# Reading a Helical Binder, One Edit at a Time

The target is glutamyl-tRNA amidotransferase, in a sequence that may be only one domain of it. The binder is a small protein of 81 residues. Every structure and every verdict here is computed, not measured at the bench, so whether any of these designs really binds is unknown.

The target sequence: MSLKDRLRDDSIAHLKAGNELEKTTLRNILSAIGTKEKSGKNPSELNDQDVENLLRKEVGNREETAGLAAKDGRTELAERELAEAAFISTYLPKMLDEAQAQDIVERIMAELAADHDLTMKDMGQAMKLVGAEIAGRFDGKAVSQMVRAKLG

The starting binder sequence: SLSNLRKPPPGTPAGRPWEARKASARGYKEAALRQQERLGIRFQAAAADGGQAKKAERLAREMPDVAREIKELSPLLKALS

Co-folded model of the target and the binder:
Amino acid sequence: MSLKDRLRDDSIAHLKAGNELEKTTLRNILSAIGTKEKSGKNPSELNDQDVENLLRKEVGNREETAGLAAKDGRTELAERELAEAAFISTYLPKMLDEAQAQDIVERIMAELAADHDLTMKDMGQAMKLVGAEIAGRFDGKAVSQMVRAKLG
Amino acid sequence: SLSNLRKPPPGTPAGRPWEARKASARGYKEAALRQQERLGIRFQAAAADGGQAKKAERLAREMPDVAREIKELSPLLKALS
Repeated sequence: MSLKDRLRDDSIAHLKAGNELEKTTLRNILSAIGTKEKSGKNPSELNDQDVENLLRKEVGNREETAGLAAKDGRTELAERELAEAAFISTYLPKMLDEAQAQDIVERIMAELAADHDLTMKDMGQAMKLVGAEIAGRFDGKAVSQMVRAKLG
Repeated sequence: SLSNLRKPPPGTPAGRPWEARKASARGYKEAALRQQERLGIRFQAAAADGGQAKKAERLAREMPDVAREIKELSPLLKALS
């Protein structure tokens, strides 16, 4: 199921449930996706990465608006914009910071080392296990370096 | 578009999808109005800051698209009422 399909299905579910904030937010997002797909010389369907980029932009726009509204004393608008931004963010993968990525590598390498001393022969298996858990949420070259540092 | 909306006879199965289209159009207009408000706030702030002239120009180019969407939805809702 694509991210666009999830957004579309969730829009219907929130409409049926009467969830006004989520319903209105998803309608904005689906409208923005439709506009983007029709723009340019050769209209084309957005893939998941394109949709993620659009969602990040929409989060940023709402956070900016919230800051401006708060400065102007429009507290209810600021709160609504932040609530919408938080809801959109639930569709985005959470990127790892370096400490979080390091913790994952260390845990998996310790588990792998429980049976034998690790050597460069273990690089392939280690990267397979670590890569599966990190799932693209951190720089792959940096992950490779972290794994290599744990091998003898 | 408006050309795809024909008011069907009352109480027929075709009438039920027509009422769903009316409710959907109202929701999309509401969402578009919120987007217009958001763009306006961001544009006014960028226009007031001399260092954000390019941002103000970009936002100004986005505003007609949202205004067009609202204009297209308003006659649709009137025709459905």

How does the starting design sit? It lies mostly against target helices, and its own helix 1 does most of the work. Tyr28 and Ala31 rest against the target's Arg27, and the backbone of Ala31 hydrogen-bonds to the target's Asn28. Further along, Arg34 and Arg38 form salt bridges with acidic target residues, Glu84 for both and Glu81 for Arg38. Glu37 pairs with the target's Arg74 and Arg80. Ile41 and Ala45 cover the target's Leu68, while Arg42 pairs with the target's Glu64. Helix 2 adds Lys55, also paired with Glu64, and Glu69, hydrogen-bonded to the target's Ser31.

Each design below edits the parent sequence, meaning the best one so far. As you read, try to answer each question before moving on.

## 1. Positions 37 and 54

Put glutamine in place of Glu37 and arginine in place of Lys54. Is this variant going to bind the target worse? No, better, by prediction, and it becomes the parent sequence.

That may surprise you, because Glu37 gives up its salt bridges with the target's Arg74 and Arg80. The new Gln37 lies against the target's Leu77 instead. Residue 54, on helix 2, has no steady target contact before or after. The contacts alone don't explain the gain, and the two edits can't be separated.

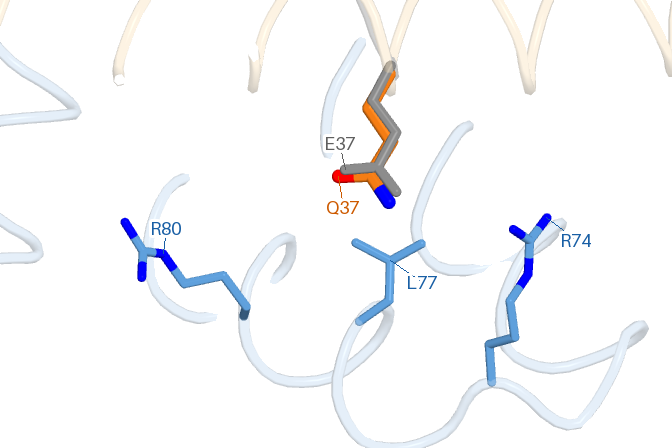
Glutamine in place of Glu37, with the old side chain in gray, the new one in orange and the target's Arg74, Leu77 and Arg80 in blue. Here and below, any dashes link polar atoms that lie close in one sampled model; a bond that most other predictions lack is treated as absent in the text.

## 2. Positions 20, 64, 69 and 75

Now take four edits: arginine in place of Ala20, arginine in place of Pro64, leucine in place of Glu69 and glutamate in place of Pro75. Do they improve binding, or are they a liability? They improve it, according to the model, and all four are carried forward.

Only position 69 meets the target directly. Glu69 hydrogen-bonds to the target's Ser31, whereas Leu69 makes only slight contact there. Tyr28, on helix 1, now also rests against Ser31. The other three positions have no steady target contact in either version, so the interface doesn't show where the gain comes from.

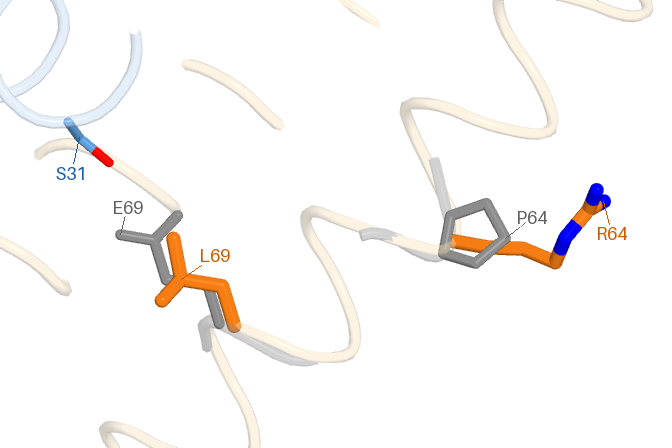
Leucine in place of Glu69 and arginine in place of Pro64, near the target's Ser31.

## 3. Positions 23, 32, 35 and 41

Four edits fall on helix 1: tyrosine in place of Ala23, serine in place of Ala32, leucine in place of Gln35 and valine in place of Ile41. Is this variant predicted to strengthen or weaken binding to the target? Predicted to weaken it, by a wide margin, so the parent sequence stays.

The binder shifts on the target. Ile41 sits against the target's Thr65 and Leu68, but Val41 ends up with only light contact near Asn28 and Ser31. Leu35 finds the target's Leu77, while Tyr23 and Ser32 have no steady contact. Tyr28 also loses its contact with Arg27. With four edits at once, no single one can be blamed.

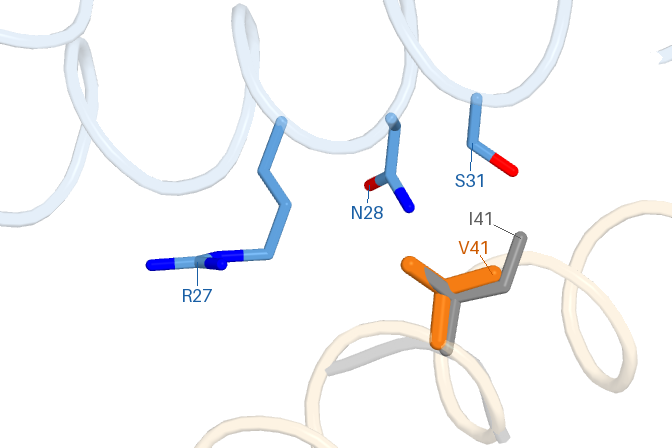
Valine in place of Ile41, with the old binder laid onto the new pose, near the target's Arg27, Asn28 and Ser31.

## 4. Positions 23, 38, 55 and 69

This design has glutamate in place of Ala23, alanine in place of Arg38, arginine in place of Lys55 and alanine in place of Leu69. Does the set weaken binding? Yes, it does, in the prediction, and the edits are dropped.

Look at position 38. Arg38 reaches the target's Asn61, Arg62 and Thr65 and forms salt bridges with Glu81 and Glu84. Ala38 keeps only Thr65. A likely part of the loss is that alanine has no charge to offer those two glutamates. Position 55 changes little, since arginine keeps the salt bridge with the target's Glu64. Ala31 also loses its packing against Arg27 and Asn28, however, so the damage is not confined to one place.

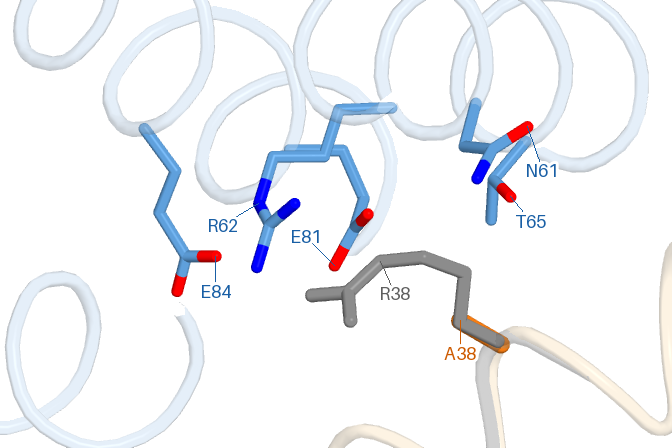
Alanine in place of Arg38, near the target's Asn61, Arg62, Thr65, Glu81 and Glu84.

## 5. Positions 30, 35, 37 and 42

Next come asparagine in place of Glu30, serine in place of Gln35, tryptophan in place of Gln37 and valine in place of Arg42. Do these edits hurt or help the binder's binding to the target? They hurt, and the predicted drop is large. The parent sequence is unchanged.

There are gains to see: Trp37 covers the target's Thr65, Leu77 and Glu81, and Ser35 hydrogen-bonds to Asn28. Against that, Val42 keeps contact with the target's Glu64 but loses Asn61 and the salt bridge. New contacts evidently don't guarantee a better design, and these don't reveal which edit does the harm.

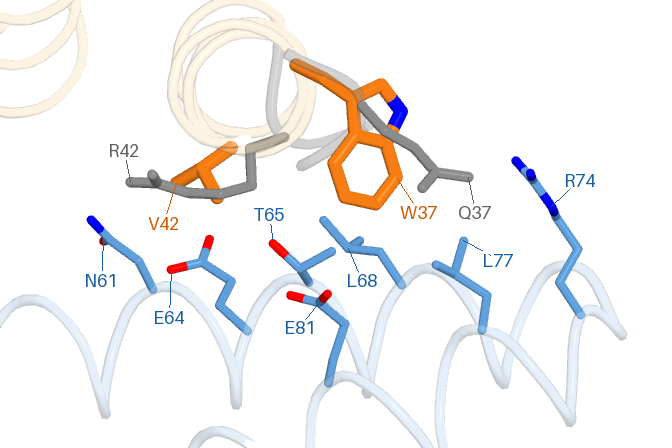
Valine in place of Arg42 and tryptophan in place of Gln37, near the target's Asn61, Glu64, Thr65, Leu68, Arg74, Leu77 and Glu81.

## 6. Positions 38, 41, 55 and 69

Consider methionine in place of Arg38, leucine in place of Ile41, methionine in place of Lys55 and valine in place of Leu69. What is the expected binding outcome? Probably much diminished binding, so none of the edits is kept.

The model can't place this binder with confidence, which leaves no new contacts to interpret. What we can say is what the parent sequence has at stake: Arg38 and Lys55 both form salt bridges with target glutamates. Methionine is uncharged and can't replace them, which probably contributes to the loss.

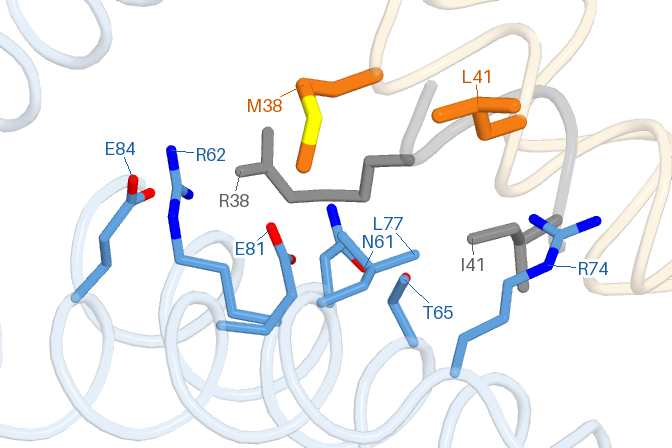
Methionine in place of Arg38 and leucine in place of Ile41, near the target's Asn61, Arg62, Thr65, Arg74, Leu77, Glu81 and Glu84.

## 7. Positions 30, 34, 38 and 42

Here are alanine in place of Glu30, leucine in place of Arg34, lysine in place of Arg38 and glutamate in place of Arg42. Is this variant going to bind the target worse? Yes, far worse, the model suggests, and the parent sequence remains.

Again there is no reliable placement to examine. In the parent sequence, Arg34 and Arg38 both pair with the target's Glu81 and Glu84, and Arg42 pairs with Glu64. Glutamate at 42 would bring negative charge towards negative charge, a plausible source of trouble, though its three companions could matter as much.

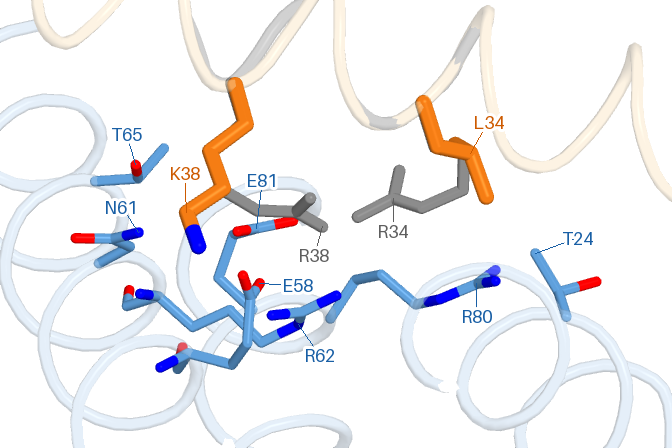
Lysine in place of Arg38 and leucine in place of Arg34, with the variant laid onto the earlier design's pose, near the target's Thr24, Glu58, Asn61, Arg62, Thr65, Arg80 and Glu81.

## 8. Positions 31 and 81

Try leucine in place of Ala31 and alanine in place of Ser81. Do these edits improve binding, or are they a liability? They are a liability in the prediction, and the parent sequence carries on without them.

Leu31 actually touches more of the target, adding Thr24 to Arg27 and Asn28. But the backbone hydrogen bond to Asn28 disappears, and Tyr28 loses its contacts with Arg27 and Ser31. The larger side chain may crowd a place that suits a small one. Residue 81, in a loop, has no steady target contact either way.

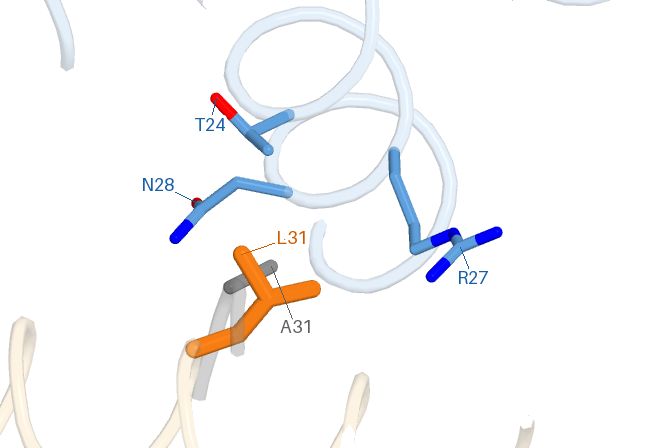
Leucine in place of Ala31, near the target's Thr24, Arg27 and Asn28.

## 9. Positions 42 and 55

Put leucine in place of Arg42 and arginine in place of Lys55. Is this variant predicted to strengthen or weaken binding to the target? Predicted to strengthen it, so it becomes the new parent sequence.

Leu42 still lies against the target's Asn61 and Glu64, but without the hydrogen bond and salt bridge that Arg42 makes. Arg55 keeps the pairing with Glu64, so that acidic residue still has a positive partner, which may soften the loss. Elsewhere, Glu62 now pairs with the target's Lys57 and Asp65 rests against Thr35, while Tyr28 loses Ser31 and Gln37 loses Leu77.

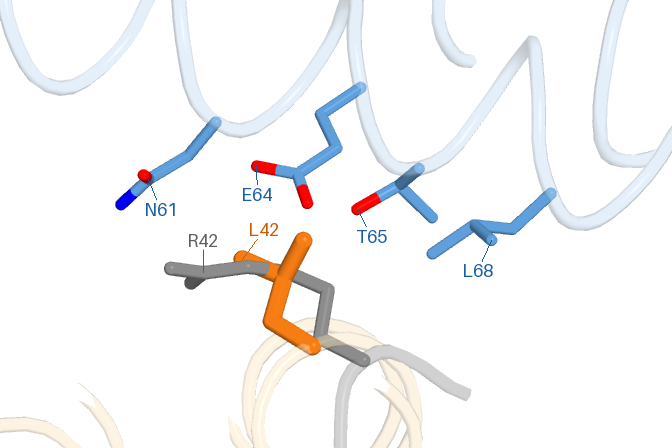
Leucine in place of Arg42, near the target's Asn61, Glu64, Thr65 and Leu68.

## 10. Positions 40 and 55

Now place arginine in place of Gly40 and return lysine in place of Arg55. Does this weaken binding? No, predicted binding looks unaffected, and the parent sequence is kept as it is.

Residue 40 has no steady target contact before or after. At 55, lysine and arginine both pair with the target's Glu64, presumably because either brings the positive charge needed. The result also hints that leucine at 42 matters more to the previous gain than arginine at 55, although the edit at Gly40 keeps this from being a clean test.

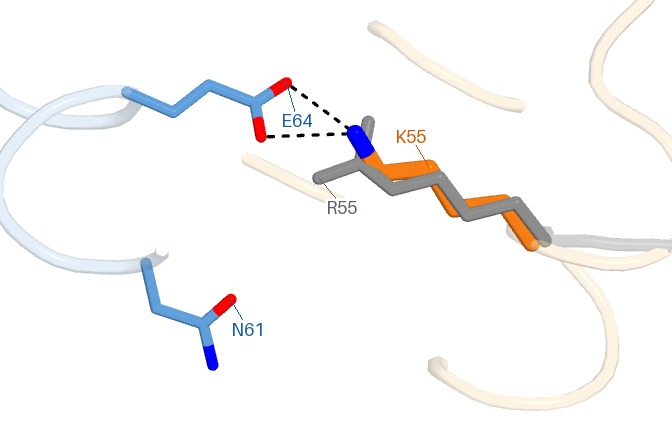
Lysine in place of Arg55, near the target's Asn61 and Glu64.

## 11. Positions 41 and 42

Take glycine in place of Ile41 and threonine in place of Leu42. Do these edits hurt or help the binder's binding to the target? They hurt badly, by prediction, and are discarded.

Ile41 covers the target's Thr65 and Leu68, and Leu42 covers Asn61 and Glu64. In the variant neither position keeps a steady contact, and the binder settles in a different pose. Both edits shrink a greasy side chain, which probably removes part of what holds helix 1 in place.

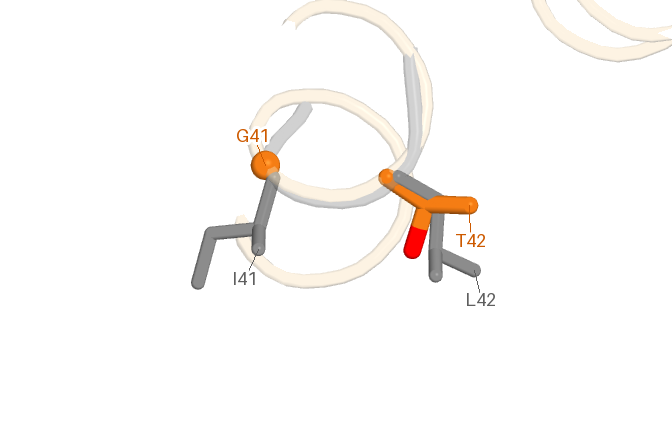
Glycine in place of Ile41 and threonine in place of Leu42, with the old binder laid onto the new pose and no target residue close enough to be drawn.

## 12. Positions 28, 32, 38 and 41

This design has phenylalanine in place of Tyr28, asparagine in place of Ala32, glutamine in place of Arg38 and glutamate in place of Ile41. What is the expected binding outcome? Probably far weaker binding, leaving the parent sequence in place.

With no trustworthy pose, the new contacts can't be read. The old ones show the risk: Ile41 rests on the target's Leu68, a greasy surface that a charged glutamate is likely to suit poorly. Glutamine at 38 also gives up the charge that pairs with Glu81 and Glu84. The four edits can't be ranked by harm.

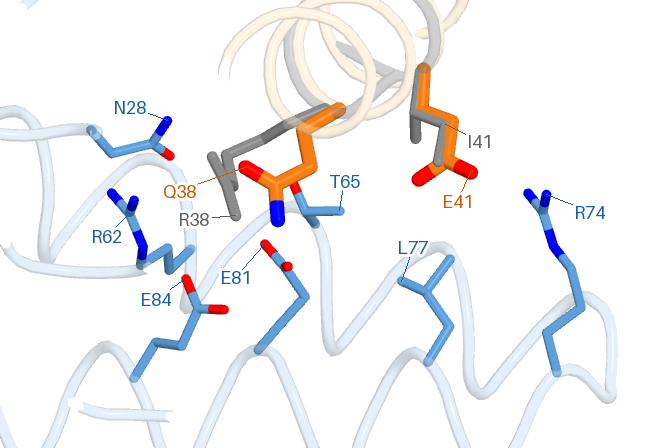
Glutamine in place of Arg38 and glutamate in place of Ile41, with the variant laid onto the earlier design's pose, near the target's Asn28, Arg62, Thr65, Arg74, Leu77, Glu81 and Glu84.

## 13. Positions 32, 38, 41 and 42

Next are leucine in place of Ala32, methionine in place of Arg38, tyrosine in place of Ile41 and glutamine in place of Leu42. Is this variant going to bind the target worse? Yes, much worse in the model's view, and the parent sequence stands.

The binder moves to a different pose. Leu32 gains the target's Leu77, but Met38 touches only Arg80, having lost the salt bridges with Glu81 and Glu84. Tyr41 and Gln42 have no steady contact at all. One new greasy contact does not seem to make up for so much lost anchoring.

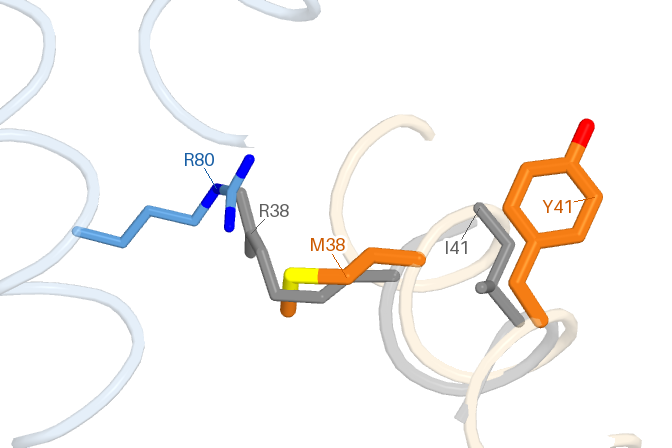
Methionine in place of Arg38 and tyrosine in place of Ile41, with the old binder laid onto the new pose, near the target's Arg80.

## 14. Positions 24 and 42

Put aspartate in place of Ser24 and arginine in place of Leu42. Do they improve binding, or are they a liability? They are a liability, the prediction says, and neither is adopted.

On paper the contacts look richer. Asp24 forms a salt bridge with the target's Arg27, and Arg42 regains its hydrogen bond to Asn61 and its salt bridge with Glu64. Yet Glu62 loses its pairing with the target's Lys57, and Asp65 loses Thr35. Gains in charge pairing clearly don't settle the matter, and the contacts don't tell us why.

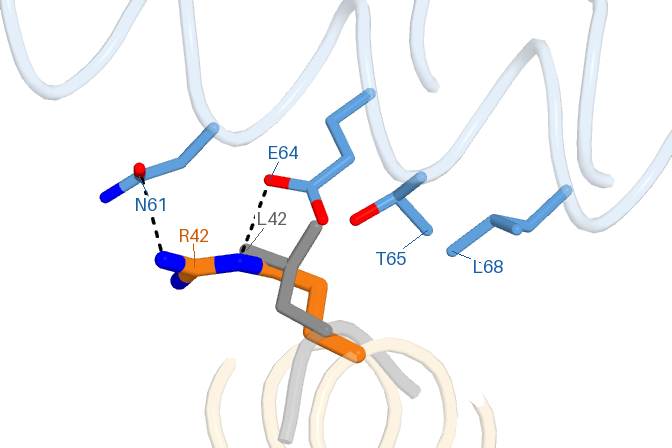
Arginine in place of Leu42, near the target's Asn61, Glu64, Thr65 and Leu68.

## 15. Positions 24, 28, 30 and 42

Consider glycine in place of Ser24, histidine in place of Tyr28, arginine in place of Glu30 and methionine in place of Leu42. Is this variant predicted to strengthen or weaken binding to the target? Predicted to weaken it greatly, so the parent sequence persists.

His28 still meets Arg27, and Met42 still meets Asn61 and Glu64. Arg30 relieves the clash of like charges with the target's Glu20 and pairs with it, but now sits near the positive Lys23 and Arg27. That new repulsion may offset the benefit. Arg34 also loses its salt bridge with Glu84.

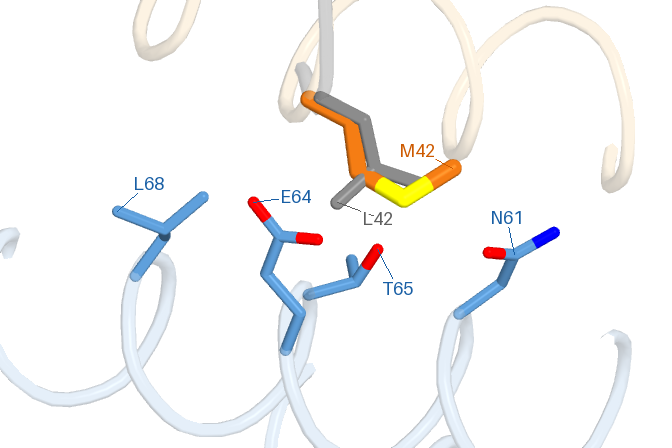
Methionine in place of Leu42, near the target's Asn61, Glu64, Thr65 and Leu68.

## 16. Positions 45 and 72

Try isoleucine in place of Ala45 and isoleucine in place of Glu72. Does this pair weaken binding? Yes, it does, as modelled, and the parent sequence is retained.

Ile45 keeps the target's Leu68 and adds Glu64, so the larger side chain does find more to touch. On helix 2, Glu72 makes only a faint contact with the target's Lys38, and Ile72 makes none. Losing a negative charge near a lysine may cost a little, but the contacts don't fully account for the result.

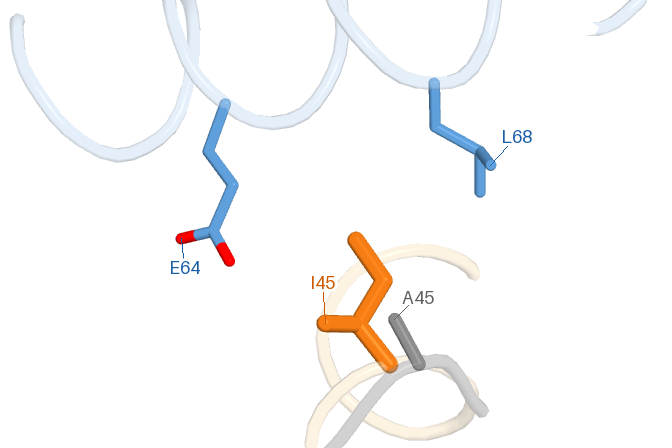
Isoleucine in place of Ala45, near the target's Glu64 and Leu68.

## 17. Positions 32 and 35

Now use glutamine in place of Ala32 and histidine in place of Gln35. Do these edits hurt or help the binder's binding to the target? They hurt, the model predicts, and the parent sequence continues.

Gln32 gains a hydrogen bond to the target's Ser31, and Gln37 meets Leu77 again. His35 keeps only the light contacts with Asn28 and Glu58 and loses the one with Arg62. Nearby, Ala31 loses Arg27 and Arg38 loses Asn61. A bulkier residue at 32 may disturb its neighbors, though histidine at 35 could share the blame.

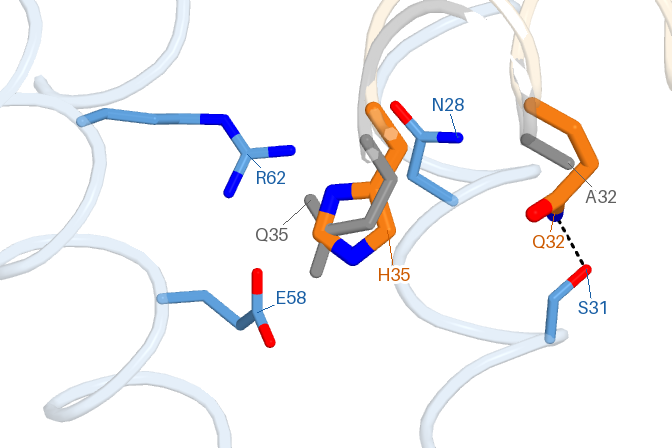
Histidine in place of Gln35 and glutamine in place of Ala32, near the target's Asn28, Ser31, Glu58 and Arg62.

## 18. Positions 28 and 42

Finally, put glutamine in place of Tyr28 and arginine in place of Leu42. What is the expected binding outcome? Probably diminished binding, so the parent sequence is unchanged.

Arg42 again recovers its links to the target's Asn61 and Glu64, and again Glu62 loses Lys57 and Asp65 loses Thr35. At 28, tyrosine rests against the target's Arg27, while glutamine scarcely meets it. Glutamine lacks the aromatic ring, which probably explains the thinner contact, but the two edits share the outcome.

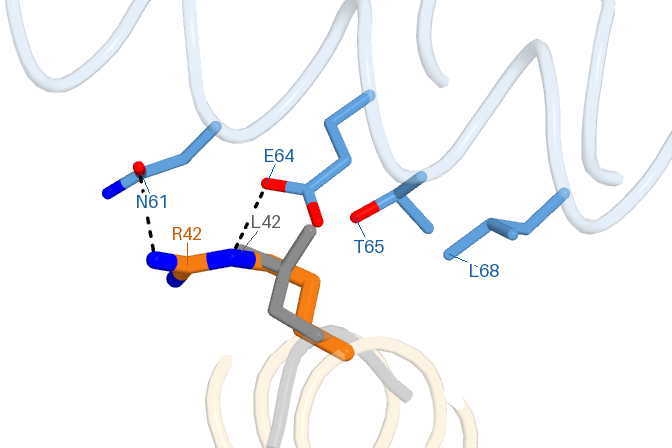
Arginine in place of Leu42, near the target's Asn61, Glu64, Thr65 and Leu68.

## What this target wants from a binder

The best design is the one from the ninth section, which carries every edit adopted up to that point. It is predicted to bind far better than the starting design, and its modelled pose is confident.

The final binder sequence: SLSNLRKPPPGTPAGRPWERRKASARGYKEAALRQQQRLGILFQAAAADGGQARRAERLAREMRDVARLIKELSELLKALS

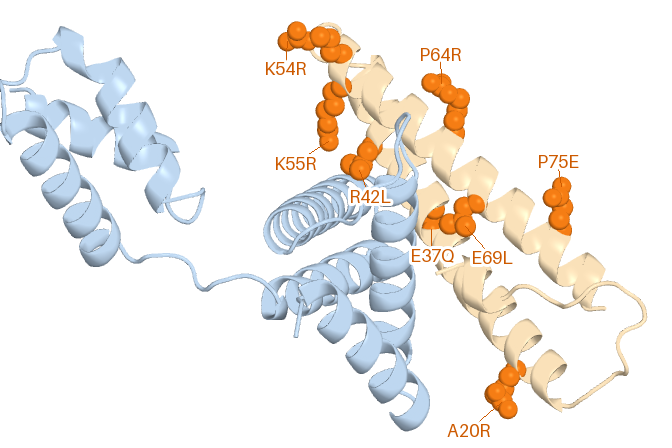
The whole final complex, with the target in pale blue, the binder in pale orange and the side chains that differ from the start as orange spheres.

What do the predictions favor? Mostly a well-anchored helix 1. Keep arginine at 38, where it pairs with the target's Glu81 and Glu84: alanine, methionine, lysine and glutamine all appear only in weaker designs. Arg34 makes the same pairings, and its one replacement, leucine, also sits in a much weaker design. Keep isoleucine at 41, against the target's Thr65 and Leu68, since every substitute tried there comes with a large predicted loss.

At 42, leucine is favored over arginine, even though arginine makes more polar contacts. At 55, a positive charge facing the target's Glu64 seems to be enough, as lysine or arginine. At 28, tyrosine against the target's Arg27 is the safest choice. Small alanines suit 31, 32 and 45, where larger side chains gain contacts but not predicted binding.

What should you avoid? Negative charge facing the target's Glu64, lost charge near Glu81 and Glu84, and the assumption that more contacts mean a better binder. Hold all of this with some doubt, because every design combines at least two edits, and no position is tested entirely alone.